# Shaping an antibody interface against ubiquitin-related modifier 1

The target is the ubiquitin-related modifier 1 homolog from Paramecium: MKIIVDFGGGLDICFENKKELTLEFEEQQIKMTDLITRLKTLCNPKKLDFFYTQQLRPGILVLINDADWELEDKEEAQLQHNDRVSFISTLHGG

The starting antibody Fv, with heavy (HC) and light (LC) chains each numbered sequentially: VH: EVQLQQSGPELVKPGASVKISCKASGYSLTYSIINWVKQSPEKSLEWIGEMITLIRSTTYNQNFKAKATLTVDQSSSTAYMQLKSLTSEDSAVYYCARRGFRGSGDEDDDKEVWGTGTTVTVSS VL: DIQMTQSPASLSASVGATVTITCRTSENIGERLAWYQQRQGKSPQLLVYAADYLEDGVPSRFSGSGSGTQYSLKINSLQSEDVARYYCQHTYYIPFTFGGGTQLEIK

Here is the predicted structure of the unmutated complex.
């Protein structure tokens, strides 16, 4: 399956300054937590705490197809082929 | 190309309210994070709060929670801040600032743009 | 609230000089620090975010550095157009407080 991921609010600094990634998974469905785990492995280790420590960094807005992930069961949200997931730092300056 | 035009100066009496506008030209505010800042001689720059326009989420500095109300009108691409119960300590220049979080790969969408500023003067 | 202490409060330097403005924070802010320039009569403009990332369109003679509680803005090859007031701001947790500013003049 394919998931489109985009970054806003400066989070692209954690991912080689890329504002969008397309990630491939062998599974036909994955959870949000599986996507986050993949992103942690792709994140620049020196900038990881801008993205994740014990949880996603407070102040990161997560959207699944433009809907707040809290409406989709957050970490347990089921993702489907061609879903767009956005990670947006709402904290000014990174 | 991207500009934020703020409403003009306000001269008001104590106890009044004002509503400051912040209008985007050349783009929509749908995918925007809008911050508001107060600049005064006594306290320099103070962050007031932010609005995430897509979901109309607001976060306030506790010191301004009883003073300021942030809103947005998506159809007119205009953000607003209402200040109430004005006192002389509210006399300042007020700014809006916008950063986008969704673009078609346009680098200008991530660039932070500040409004022109609105001077509020509360007469004694 | 996190206290932001800028130094110096003002400085004067010749065109072509290198200057450094510092920002000390009352607690570790994990490099969530921005630098702003405000020319007289104008709105602030973002120069640097995340301590050392330059905003698009900002001249490369500007650079940021620091970590923990100590941060710096450096201006190489000072230009007359750099006359302004410079502010640091943290974005670690609300409220996002600013430093008191540093006035830069050309002598």
């Amino acid at each position: 399956m394919k998931i489109i991921v985009d970054f806003g609010g400066g989070l692209d600094i954690c991912f080689e300054n890329k504002k969008e990634l397309t990630l491939e998974f062998e599974e036909q469905q994955i959870k949000m937590t599986d996507l986050i785990t993949r992103l942690k492995t792709l994140c620049n280790p020196k900038k990881l705490d801008f993205f994740y420590t014990q949880q996603l960094r407070p102040g990161i807005l997560v959207l699944i197809n433009d809907a707040d992930w809290e409406l989709e069961d957050k970490e347990e949200a089921q993702l489907q082929h061609n879903d767009r997931v956005s990670f947006i730092s709402t904290l000014h300056g990174g | 190309e991207v500009q934020l035009q703020q409403s003009g100066p306000e001269l008001v009496k104590p106890g009044a309210s004002v509503k400051i506008s912040c209008k985007a030209s050349g783009y929509s505010l749908t995918y925007s994070i809008i911050n508001w800042v107060k600049q005064s001689p006594e306290k320099s720059l103070e962050w007031i709060g932010e609005m995430i326009t897509l979901i109309r989420s607001t976060t306030y500095n506790q010191n301004f929670k009883a003073k300021a109300t942030l809103t947005v009108d998506q159809s007119s691409s205009t953000a607003y801040m209402q200040l109430k119960s004005l006192t002389s300590e509210d006399s300042a220049v007020y700014y809006c600032a916008r950063r986008g979080f969704r673009g078609s790969g346009d680098e200008d969408d991530d660039k932070e743009v500040w409004g022109t500023g609105t001077t509020v003067t509360v007469s004694s | 609230d996190i206290q932001m202490t800028q130094s110096p409060a003002s400085l004067s330097a010749s065109v072509g000089a290198t200057v450094t403005i510092t920002c000390r924070t009352s607690e570790n802010i994990g490099e969530r620090l921005a630098w702003y320039q405000q020319r007289q009569g104008k709105s602030p403009q973002l120069l640097v975010y995340a301590a050392d990332y330059l905003e698009d369109g900002v001249p490369s003679r500007f650079s940021g550095s620091g970590s923990g509680t100590q941060y710096s803005l450096k201006i190489n090859s000072l230009q007359s157009e750099d006359v302004a007031r410079y502010y640091c701001q943290h974005t670690y947790y609300i409220p996002f407080t600013f430093g008191g500013g540093t006035q830069l003049e050309i002598k």

All structures and effects on binding here are computed, not measured, and may be mistaken.

## The light chain and the rim of CDR-H2

The first mutation is LC R32→T, in CDR-L1. The arginine packs against target F50 and holds target D49 through a salt bridge and a backbone hydrogen bond, but it also sits near the positive charge of target R57.

The design ranks far higher and becomes the working design. Threonine keeps the F50 contact and gives up D49. The pose shifts, bringing HC R99 to target H92, HC N35 to G94 and HC I55 to L63. Removing a bulky, repelled side chain probably lets the antibody settle differently, which seems worth more than the salt bridge.

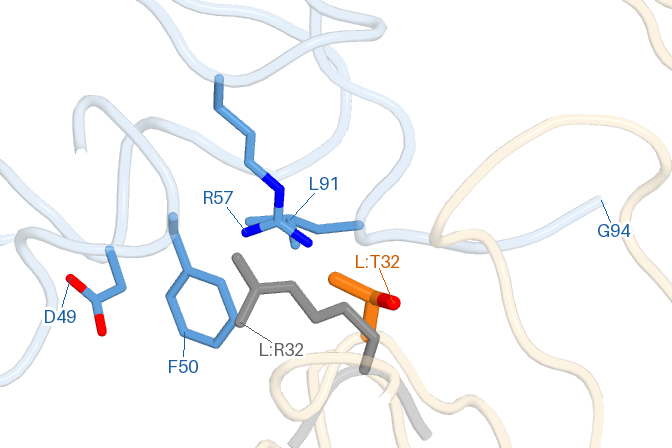
LC R32→T near target D49, F50 and R57, with the old side chain gray, the new one orange and target residues blue. Throughout, dashed lines are the polar contacts of just the one model drawn; the text follows the consensus of the predictions, so the two can differ.

HC S57→K lengthens a CDR-H2 residue that has no steady contact with the target. This design ranks lower. The lysine forms a salt bridge with target D68, but across the interface LC T91 loses a backbone hydrogen bond to target T90 and its packing on G93. The new charge pair may not make up for that looser hold.

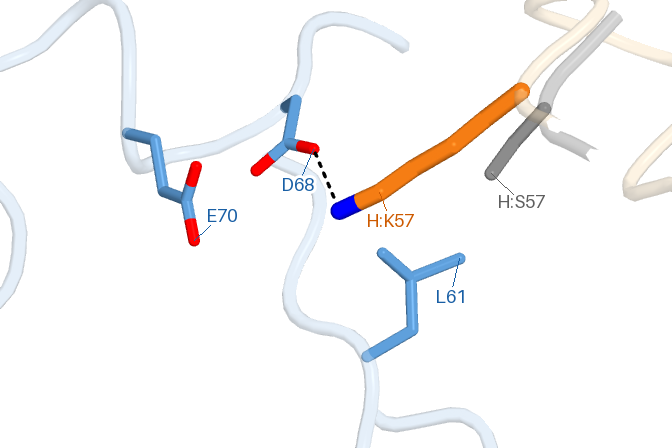
HC S57→K with target L61, D68 and E70.

In CDR-L3, LC F96→L replaces a ring that rests on target T90, and the ranking falls a long way. Leucine touches target G93 instead, while LC T91 loses its hydrogen bonds to T90. The ring likely helps position the target's C-terminal tail, T90 to G94, for those bonds.

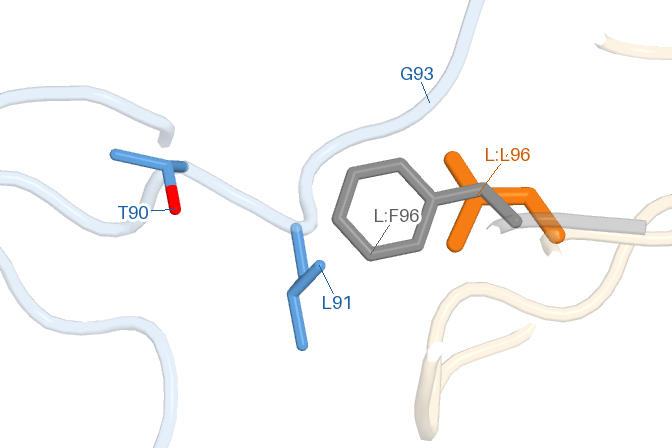
LC F96→L beside target T90, L91 and G93.

LC Y49→M changes a framework tyrosine that lies against target I13, L91 and H92. The result ranks far worse. Methionine still reaches I13 and H92 but misses L91, and LC T91 again loses a backbone bond to target T90. A flexible chain seems a poor substitute for a broad, flat ring.

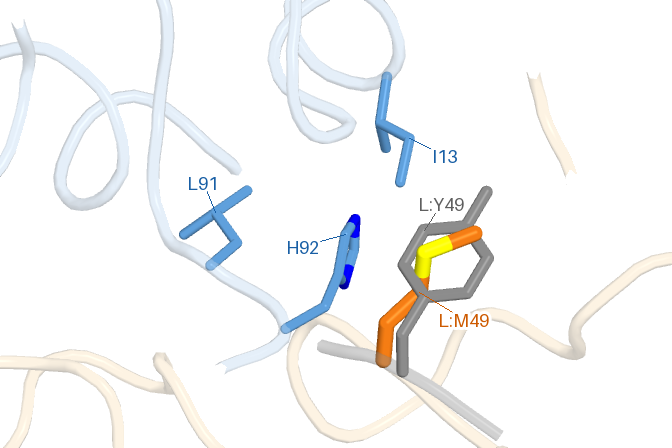
LC Y49→M among target I13, L91 and H92.

## The heavy-chain loops

HC F101, in CDR-H3, packs on I88 in one of the target's strands. With HC F101→E, the design ranks much lower, and no binding pose can be predicted with confidence. There are thus no new contacts to read, but pressing a carboxylate against a hydrophobic surface would be expected to carry a high desolvation cost.

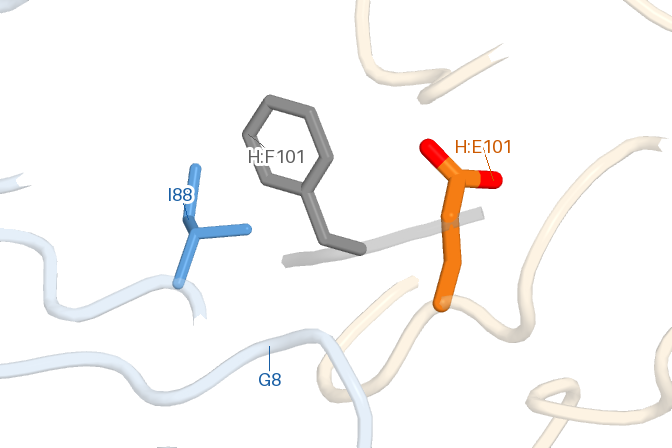
HC F101→E laid onto the earlier design's pose, with target G8 and I88.

Two positions along, HC G103→P replaces a glycine with no consistent target contact. It ranks better, and the proline joins the working design. It only grazes target K19, which explains little. Proline restricts the backbone, so it may help hold CDR-H3 in a suitable shape.

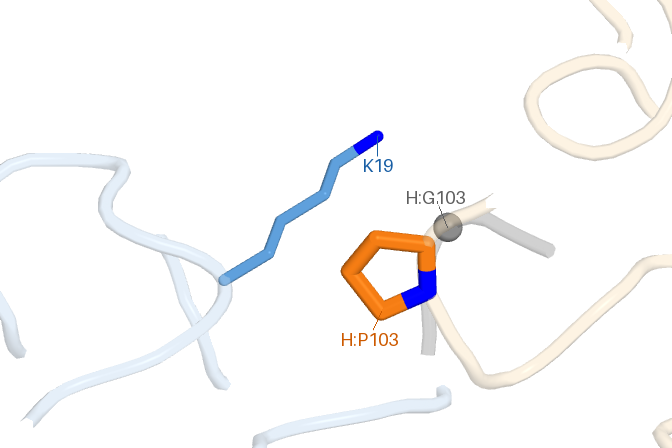
HC G103→P next to target K19.

HC I52→V trims a CDR-H2 side chain that packs on target L61. The ranking is essentially unchanged, and isoleucine stays. Valine makes the same contact, so the extra carbon appears dispensable.

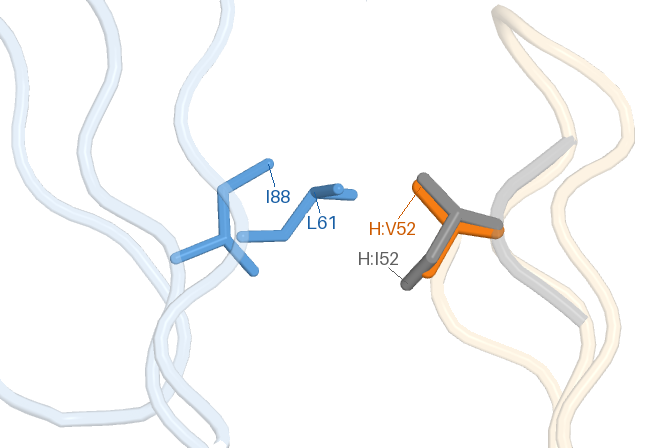
HC I52→V with target L61 and I88.

The next design combines HC S57→K + HC G100→N, in CDR-H2 and CDR-H3. Neither original residue steadily touches the target. The pair ranks higher, and both mutations are carried forward.

The lysine bridges to target D68 and now also packs on L61, while HC F101 gains target L63. The asparagine makes no lasting contact, though it could influence the loop's shape. Lysine ranked lower on its own, but that was before HC P103 arrived, and asparagine is not tested alone, so neither can take the credit.

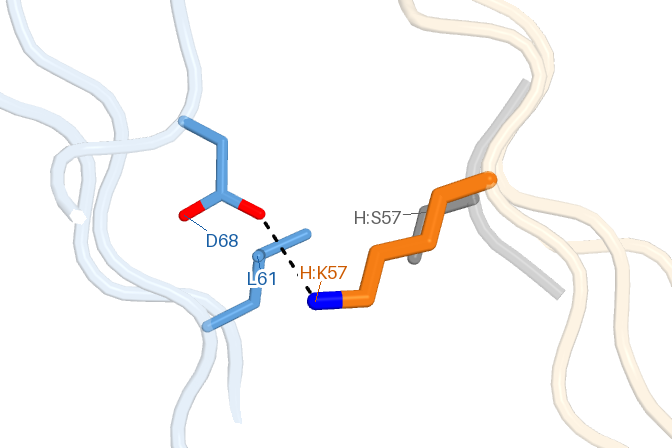
HC S57→K, one of the paired mutations, with target L61 and D68.

HC I55→V shortens a CDR-H2 residue spanning target L61 and L63. This design ranks about level, so the working design keeps isoleucine. Valine retains only L63, perhaps at little cost because HC I52 and K57 also cover L61.

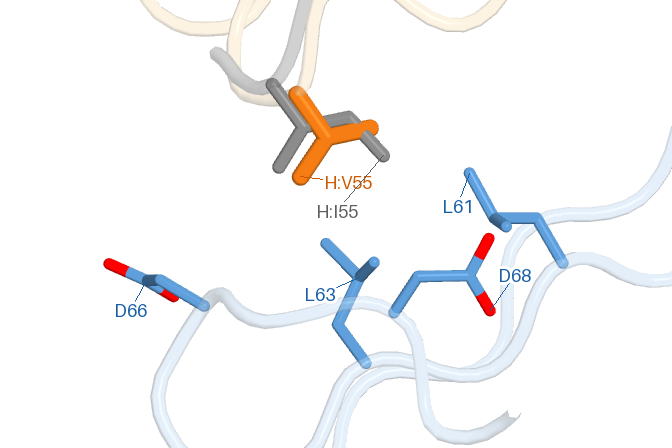
HC I55→V near target L61, L63, D66 and D68.

## Around the target's tail and strands

LC Y49→N puts a small polar residue where the ring meets target I13, L91 and H92. It ranks far lower. Only the I13 contact survives, and the pose moves: HC E50 picks up target T90, while HC N35 leaves G94. Asparagine is probably too small to support the tail as tyrosine does.

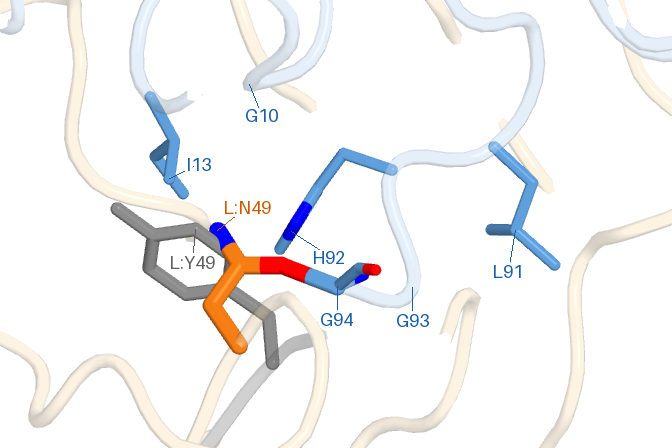
LC Y49→N with target I13 and tail residues L91 to G94.

HC R99→H + LC E31→S alters CDR-H3 and CDR-L1 together. The arginine packs against target H92 and hydrogen-bonds to it, and the glutamate leans on target F50.

The combination ranks worse. Histidine lies against target T90 instead of H92, serine hardly reaches F50, and LC Y49 loses target L91. Both replacements are shorter, and either loss of reach could be responsible.

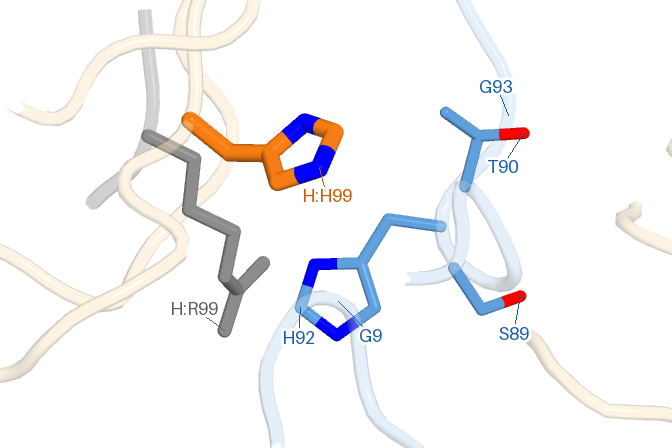
HC R99→H, one of the paired mutations, near target T90, H92 and G93.

HC F101→V + LC Y53→L exchanges two rings for aliphatic side chains. The phenylalanine covers target L63 and I88, while the CDR-L2 tyrosine packs on target I13 and K47 and hydrogen-bonds to K47.

A steep drop in rank follows. Valine keeps only I88 and leucine only I13. Each ring spanned neighboring target residues, which suggests that size matters along with hydrophobicity, though the two effects cannot be separated.

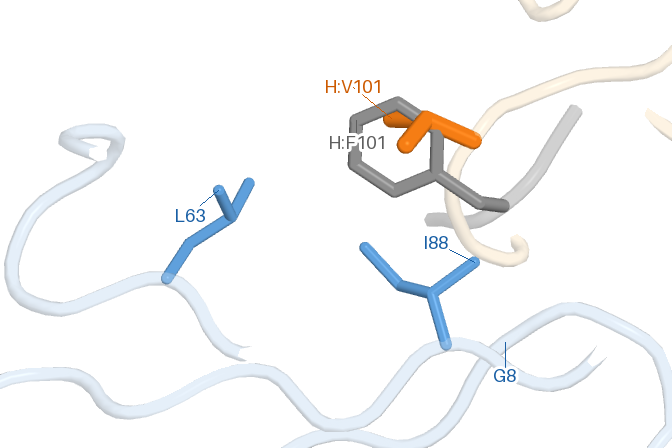
HC F101→V, one of the paired mutations, with target G8, L63 and I88.

HC P103→R + LC Q89→R introduces two arginines. In the working design, the proline packs on target K19, and the CDR-L3 glutamine touches the terminal G94 and hydrogen-bonds to its backbone.

This design ranks lower. HC R103 finds no stable partner, while LC R89 bonds to the backbone of target H92 and touches G93 instead of G94. The longer side chain may displace the tail, or CDR-H3 may miss the proline's rigidity.

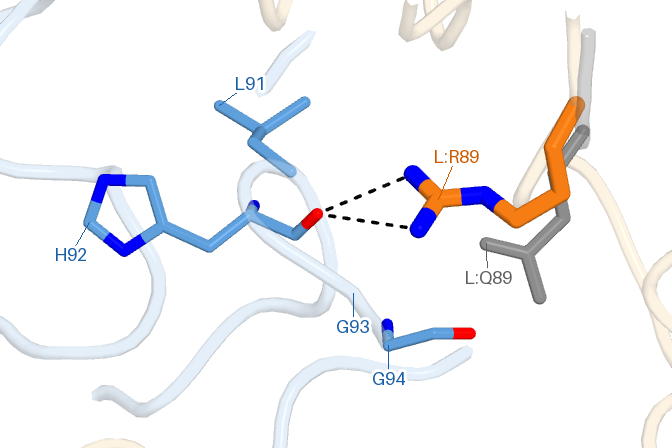
LC Q89→R, one of the paired mutations, beside target L91 to G94.

LC T91→G removes a CDR-L3 side chain. The threonine packs on target T90 and G93 and hydrogen-bonds to T90 through both its backbone and its hydroxyl.

The glycine version ranks worse. It makes only a backbone bond to target R57, and HC I55 comes away from target L61 and L63. HC I33 and E50 gain contacts with T90, but these apparently cannot replace threonine's close polar fit.

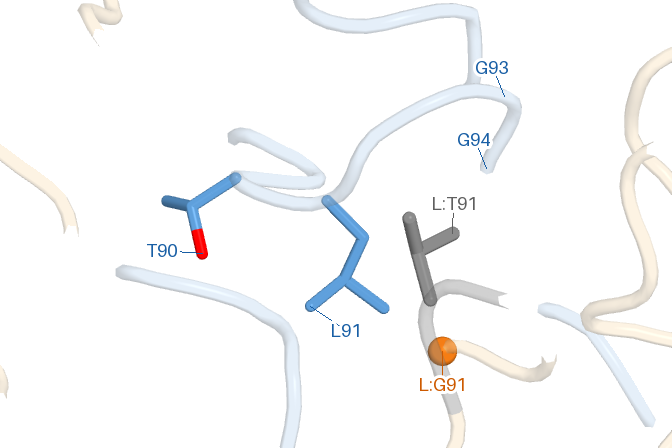
LC T91→G with target T90, L91, G93 and G94.

HC I52→L + HC R99→H changes the isoleucine on target L61 and the arginine bonded to target H92. Together they rank lower.

Leucine moves to target L63, and HC I55 loses both L61 and L63. Histidine contacts target T90 and L91 but not H92. Both designs containing this histidine lose the H92 bond and rank worse, which casts suspicion on it, although each carries a second mutation.

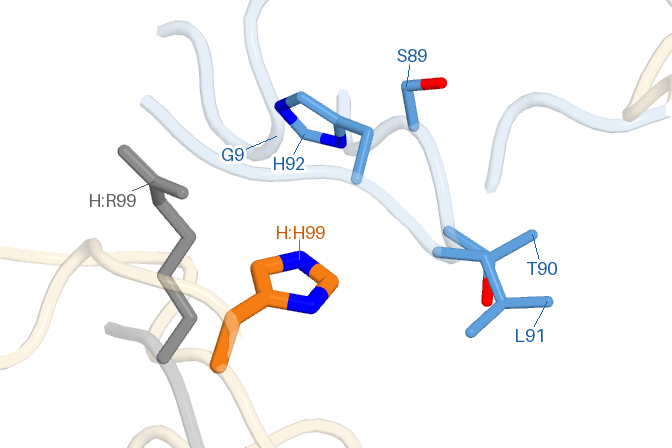
HC R99→H, one of the paired mutations, near target T90, L91 and H92.

LC Y49→K places a long, charged side chain at the tyrosine's site against target I13, L91 and H92. The design ranks far worse. Lysine holds only I13, the pose shifts, and HC N35 and LC Y36 both release target G94. Methionine, asparagine and lysine all lose L91, suggesting that the ring's shape helps seat the tail.

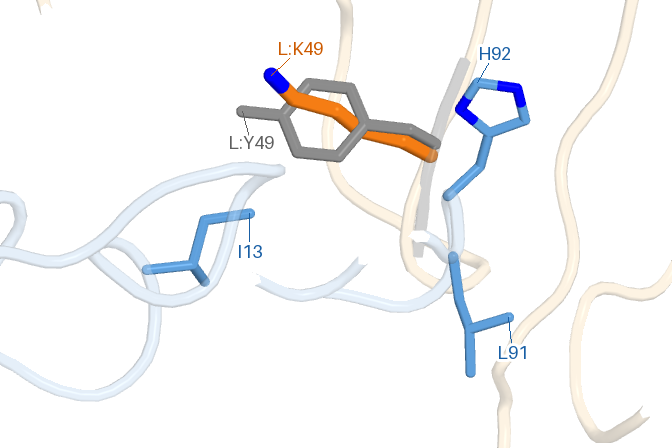
LC Y49→K among target I13, L91 and H92.

## What the target asks of a binder

The best design carries LC R32→T + HC S57→K + HC G100→N + HC G103→P. It ranks far higher than the start, and its interface is predicted with confidence.

Its sequence is: VH: EVQLQQSGPELVKPGASVKISCKASGYSLTYSIINWVKQSPEKSLEWIGEMITLIRKTTYNQNFKAKATLTVDQSSSTAYMQLKSLTSEDSAVYYCARRNFRPSGDEDDDKEVWGTGTTVTVSS VL: DIQMTQSPASLSASVGATVTITCRTSENIGETLAWYQQRQGKSPQLLVYAADYLEDGVPSRFSGSGSGTQYSLKINSLQSEDVARYYCQHTYYIPFTFGGGTQLEIK

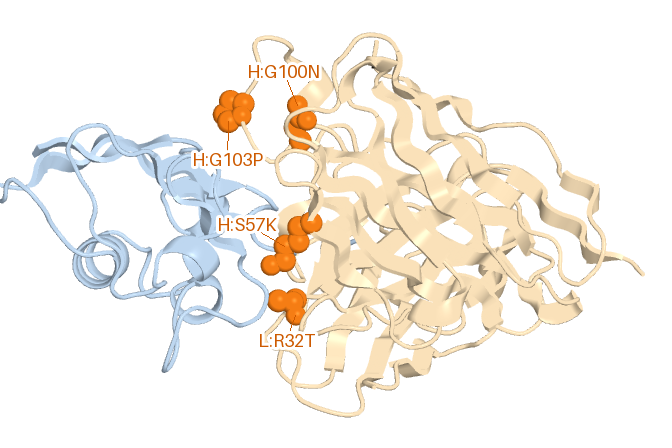
The whole complex, with the target pale blue, the binder pale orange and side chains that differ from the start as orange spheres.

The predictions favor a close grip on the target's tail, T90 to G94. That means aromatic rings at LC 49 and LC 96 and a hydrogen-bonding threonine at LC 91. HC R99 and LC Q89 also look worth keeping, though they were only changed in pairs.

On the target's strands, the models prefer hydrophobic cover for L61, L63 and I88. Phenylalanine suits HC 101, while isoleucine or valine serves at HC 52 or HC 55. LC Y53 extends the interface to target I13 and K47, and proline is favored over glycine at HC 103.

The modelled salt bridges join HC R102 to target D6 and D66, HC D110 to target K19, and HC K57 to target D68. The first two residues were never varied, and the lysine ranked higher only in combination.

The predictions argue against arginine at LC 32, where a small threonine fits better beside target F50 and R57. They also disfavor a negative charge against target I88, and new contacts that come at the cost of loosening the tail.